# Editing a nanobody against a bacterial STAS domain protein

The surface this nanobody covers on its target, a bacterial STAS domain-containing protein, consists mainly of the N-terminal strand and a neighboring helix. The strand offers backbone hydrogen bonds and a positive charge, and both elements expose hydrophobic side chains.

Target sequence: MFRVKQVRDVSVIDTEGELSRNNMHIFENILEHLSQSDCRNVVLNLGKLRHLDYRLVQRIVDRVIQFQCDGGDLKMANASMYIRQILQAMGVEEEMYGTVEEALLSFLQGEPSGELQ

Starting nanobody: QVQLQESGGGLVQAGGSLRLSCAASGRTSSILNMGWFRQAPGKEREFVAAVSSIDGSTYYADSVKGRFTISRDNAKNTVFLQMNSLKPEDTAVYYCAGASNVYDVGSLSNYDYWGKGTQVTVSS

Every structure and effect described here comes from computation, not measurement. Numbering is sequential along each chain, not an antibody scheme. Edits are always in the binder, and the baseline is the best design so far.

## Arg27→Phe/Ser29→Phe/Ser30→Thr

Provided these edits are present, the binder's predicted hold loosens sharply. In the baseline's CDR1, Arg27 lies against target Gln6 and Arg8 and hydrogen-bonds to the latter's backbone, Ser29 bonds to target Gln6 and His33, and Ser30 touches target Val4. The variant has no reliable pose. Two bulky rings replacing polar side chains may be the problem, but no edit is isolated.

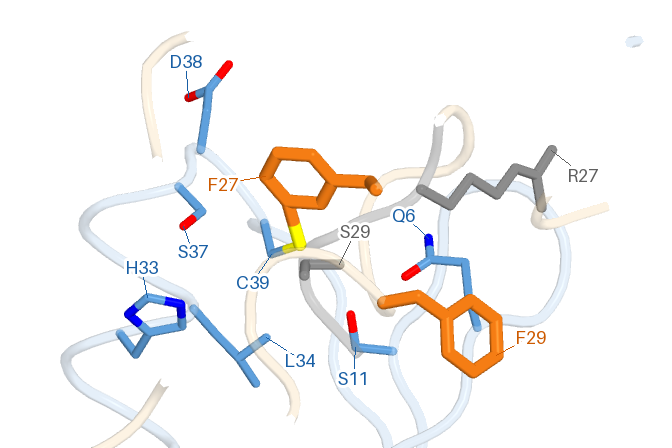
Arg27→Phe and Ser29→Phe near target Gln6, His33 and Ser37, with old side chains gray, new ones orange and target residues blue. Only one of the repeated predictions is pictured each time, with dashes for its possible hydrogen bonds; the discussion ignores those that don't recur across predictions.

## Ile54→Thr/Ser100→Trp

This mutant is expected to bind far less avidly than the baseline. Ile54 in CDR2 rests on target Asn29, Ile30 and His33, while Ser100 in CDR3 hydrogen-bonds to target Arg3 and pairs backbones with Val4. No dependable complex emerges. Threonine may cover the helix poorly, tryptophan may crowd the strand, or both.

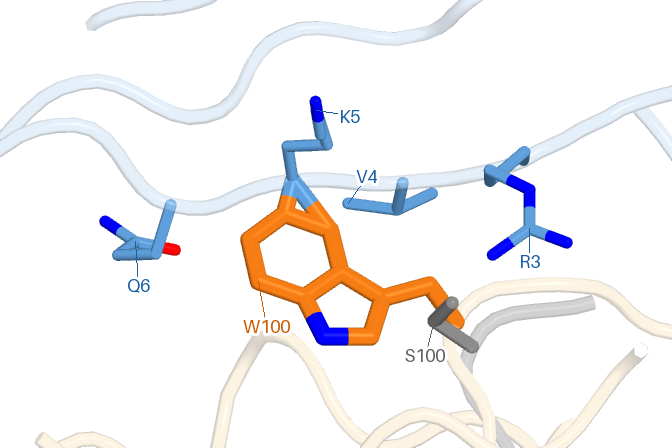
Ser100→Trp beside target Arg3, Val4, Lys5 and Gln6.

## Ser29→Thr/Tyr103→Lys/Asp112→Gly

Introduced together, these edits are a major predicted setback, leaving the binder's placement uncertain. In the baseline's CDR3, Tyr103 covers target Met1 and Phe2, and Asp112 forms a salt bridge with target Arg3. Glycine cannot make that bridge, a plausible cost, though the other edits may contribute.

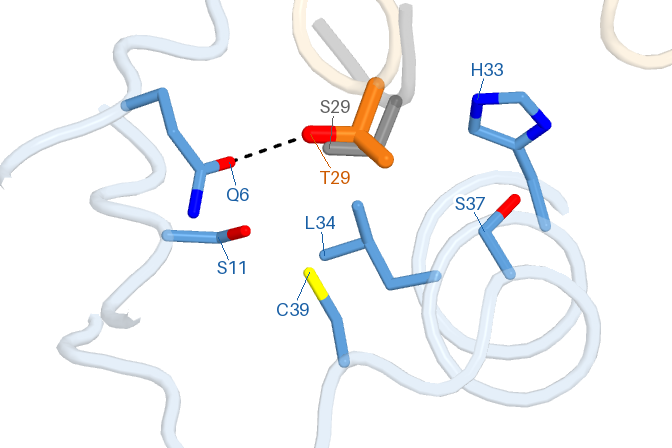
Ser29→Thr near target Gln6, His33 and Ser37.

## Ser30→Asp/Leu32→Phe/Asn101→Leu

This combination is predicted to weaken binding greatly, and it yields no trustworthy pose. Leu32 in CDR1 normally contacts target Val4 and Ile30, spanning strand and helix, whereas Asn101 in CDR3 only grazes target Phe2 and Arg3. A larger ring at 32, or a charge at 30 beside target Val4, could disrupt that hydrophobic patch.

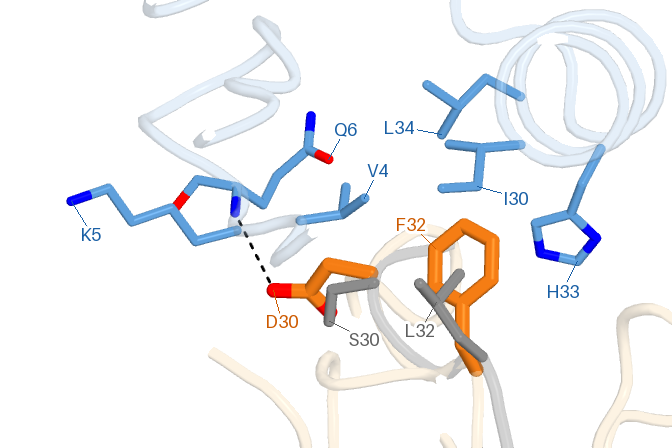
Leu32→Phe and Ser30→Asp near target Val4, Gln6, Ile30 and His33.

## Leu32→Gln

With this edit, modelled binding falls steeply. The leucine's contacts with target Val4 and Ile30 give way to no convincing arrangement at all. Glutamine is of similar size, so the likely trouble is a polar amide facing side chains that cannot hydrogen-bond with it.

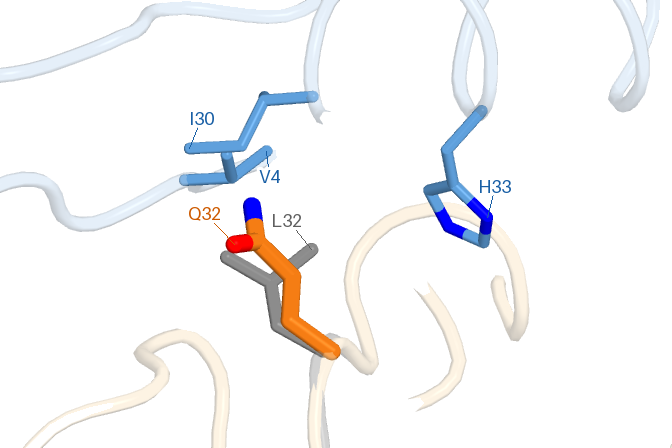
Leu32→Gln laid onto the earlier design's pose, with target Val4, Ile30 and His33.

## Ser30→Leu/Asn101→Ile/Tyr103→Val

For this variant, predicted affinity is similar to the baseline's. Leu30 extends from target Val4 to Lys5 and Gln6, Ile101 meets target Met1 and Arg3, and binder Val102 gains a backbone hydrogen bond with target Phe2. However, Val103 keeps only target Met1, Arg27 leaves target Arg8, and Ser29 and Ser100 lose their bonds to target Gln6 and Arg3. Gains and losses seem to cancel, and the starting design remains the baseline.

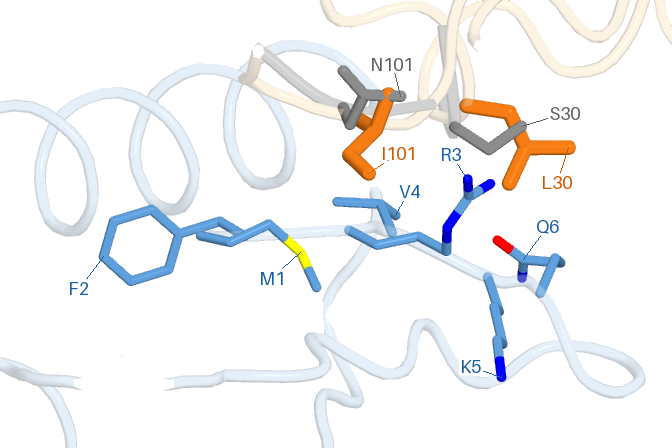
Ser30→Leu and Asn101→Ile along the target strand from Met1 to Gln6.

## Leu32→Ala/Ser53→Glu/Asn101→Phe

Provided these edits are present, the computed grip becomes much looser, with no credible docking. Ser53 in CDR2 only brushes target His33 in the baseline, and Asn101 is similarly peripheral. Alanine is probably too short to reach both target Val4 and Ile30, though its effect cannot be separated from the others.

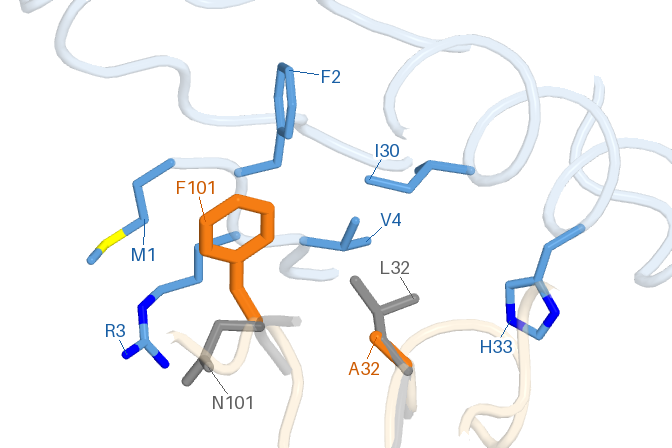
Asn101→Phe and Leu32→Ala laid onto the earlier design's pose, near target Phe2, Arg3, Val4 and Ile30.

## Leu32→Val

This mutant should bind far less avidly, by prediction, and it finds no well-defined pose. Valine is hydrophobic, but it is shorter than leucine and branches next to the backbone. Spanning target Val4 and Ile30 apparently takes the proper reach and shape as well as nonpolar chemistry.

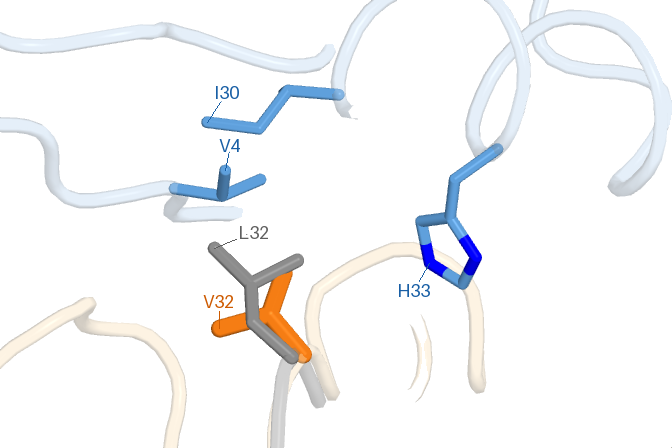
Leu32→Val near target Val4, Ile30 and His33.

## Ser29→Ala/Ser30→Thr/Ile31→Val

Introduced into CDR1, this set is a predicted improvement. Ala29 gives up the hydrogen bond to target Gln6 but keeps its backbone bond to His33. Thr30 reaches target Lys5 and Gln6 as well as Val4, while Val31, like the isoleucine, only skims target His33. Broader strand coverage may explain the gain, although no edit is tested alone. All three enter the baseline.

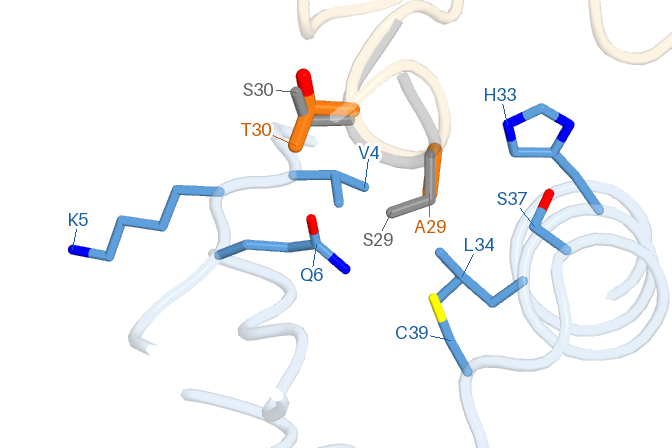
Ser29→Ala and Ser30→Thr near target Val4, Lys5, Gln6 and His33.

## Ile54→Leu/Asn101→Asp/Tyr103→Asn

These edits are predicted to weaken binding. Leu54 retains target Asn29, Ile30 and His33, and Asn103 touches target Met1, as the tyrosine does in this baseline. Asp101 adds a salt bridge to target Arg3 and binder Val102 meets target Phe2, but Arg27 loses its packing against target Gln6 and Arg8. An extra salt bridge evidently guarantees nothing, and the set is dropped.

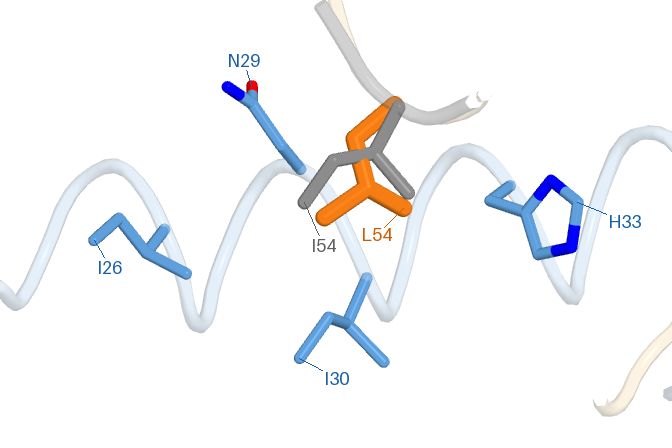
Ile54→Leu against target Ile26, Asn29, Ile30 and His33.

## Ser100→Asn

With this edit, predicted binding improves. In this baseline, Ser100 only pairs backbones with target Val4. Asparagine preserves that pairing, packs against target Arg3, and adds hydrogen bonds to Arg3 and the Val4 backbone, suggesting that its amide suits the exposed strand. Elsewhere, the Val31 backbone bonds to target His33 and Val102 contacts target Phe2, while Arg27 slips off target Arg8. Asn100 is carried forward.

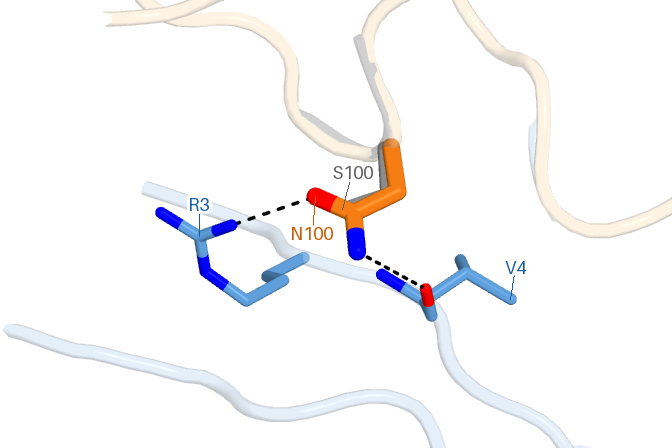
Ser100→Asn beside target Arg3 and Val4.

## Ser53→Leu/Tyr103→Arg

For this variant, computed affinity is higher than the baseline's. Leu53 remains at the fringe of target His33, and Arg103 rests on target Met1 just as tyrosine does. These contacts do not explain the gain. Both edits are kept.

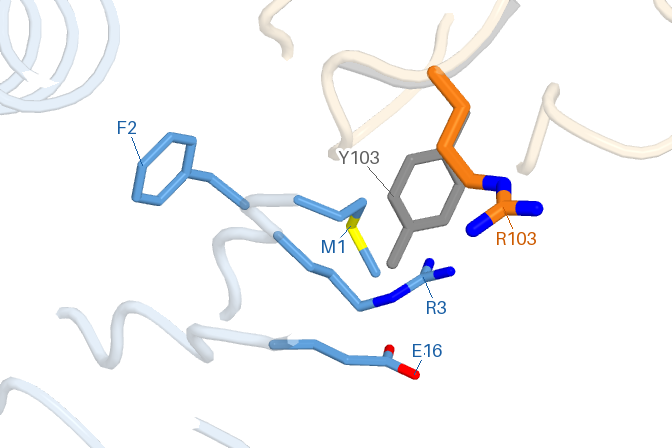
Tyr103→Arg near target Met1, Phe2, Arg3 and Glu16.

## Asn100→Ser/Gly106→Arg/Ser107→Ile/Ser109→Glu

Provided these CDR3 edits are present, the predicted hold tightens. Ser100 surrenders asparagine's extra contacts and keeps only the backbone pairing with target Val4. Positions 106, 107 and 109 have no lasting target contact before or after. They might shape the loop, but the contacts leave the result unexplained, and it does not show that serine beats asparagine. All four join the baseline.

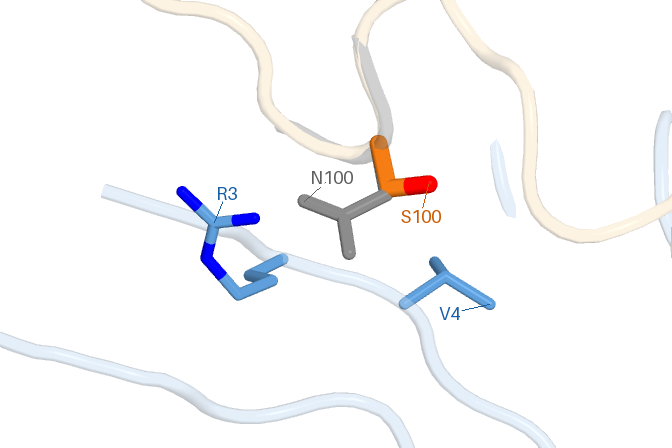
Asn100→Ser beside target Arg3 and Val4.

## Val31→Thr/Asp55→Thr/Asp112→Ser

This mutant is expected to bind much less avidly. Thr31 loses the backbone bond to target His33, position 55 in CDR2 stays marginal to target Asn29, and Ser112 loses the salt bridge to target Arg3. Arg27 regains target Arg8, apparently without compensating. The missing bridge is a reasonable suspect, though not an isolated one, and the baseline stands.

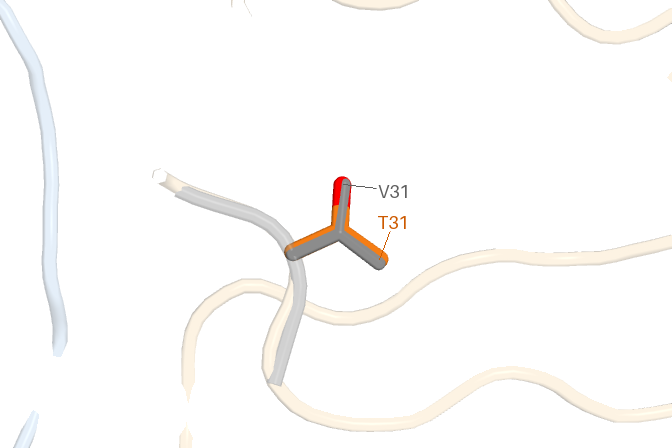
Val31→Thr, with no target residue close enough to be drawn.

## Thr30→Ile/Leu53→Ser/Arg103→Ile

Introduced together, these edits are a large predicted setback. Ile30 still covers target Val4, Lys5 and Gln6, and Ser53 stays peripheral to target His33. Ile103 keeps target Met1 while removing a positive charge near target Arg3. The visible loss is binder Val31's backbone bond to target His33, which may only partly explain the drop. None of these edits is kept.

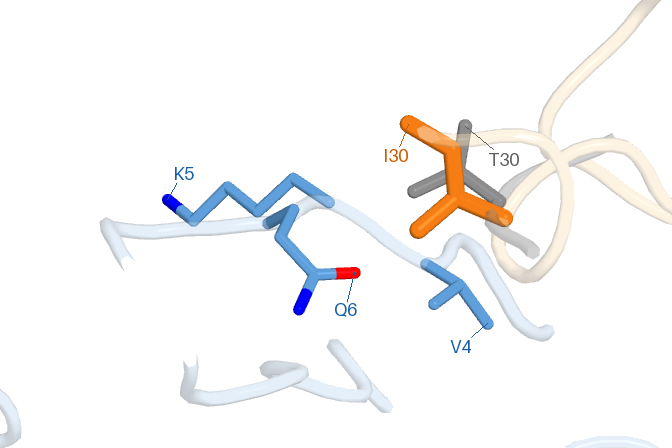
Thr30→Ile against target Val4, Lys5 and Gln6.

## What this target wants from a binder

The best design carries Ser29→Ala/Ser30→Thr/Ile31→Val/Ser53→Leu/Tyr103→Arg/Gly106→Arg/Ser107→Ile/Ser109→Glu. It is predicted to bind far better than the start, with a confidently modelled interface.

Final nanobody: QVQLQESGGGLVQAGGSLRLSCAASGRTATVLNMGWFRQAPGKEREFVAAVSLIDGSTYYADSVKGRFTISRDNAKNTVFLQMNSLKPEDTAVYYCAGASNVRDVRILENYDYWGKGTQVTVSS

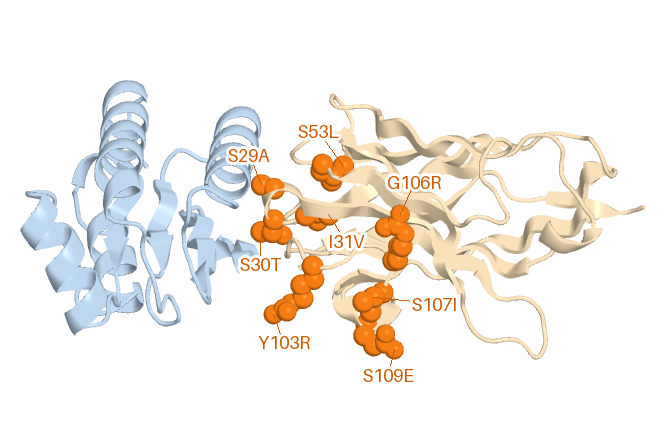
The final complex, with the target pale blue, the binder pale orange and side chains that differ from the start as orange spheres.

The predictions most clearly favor leucine at binder position 32, spanning target Val4 and Ile30. Around it, they favor small residues at 29 and 31 whose backbones bond to target His33, threonine at 30 and arginine at 27 along the strand, and hydrophobic Ile54 on the helix.

In CDR3, they favor backbone pairing from positions 100 and 102 to target Val4 and Phe2. Serine or asparagine fits at 100, and Val102 adds hydrophobic contact with target Met1, Phe2 and Ile26. Acidic Asp112 complements target Arg3, while various side chains at 103 can touch target Met1.

Avoid shortening Leu32 or making it polar, since each change alone is predicted to be very costly. Aromatic bulk at 27, 29, 32 or 100 and removal of the charge at 112 also look risky, although that evidence comes only from combined edits.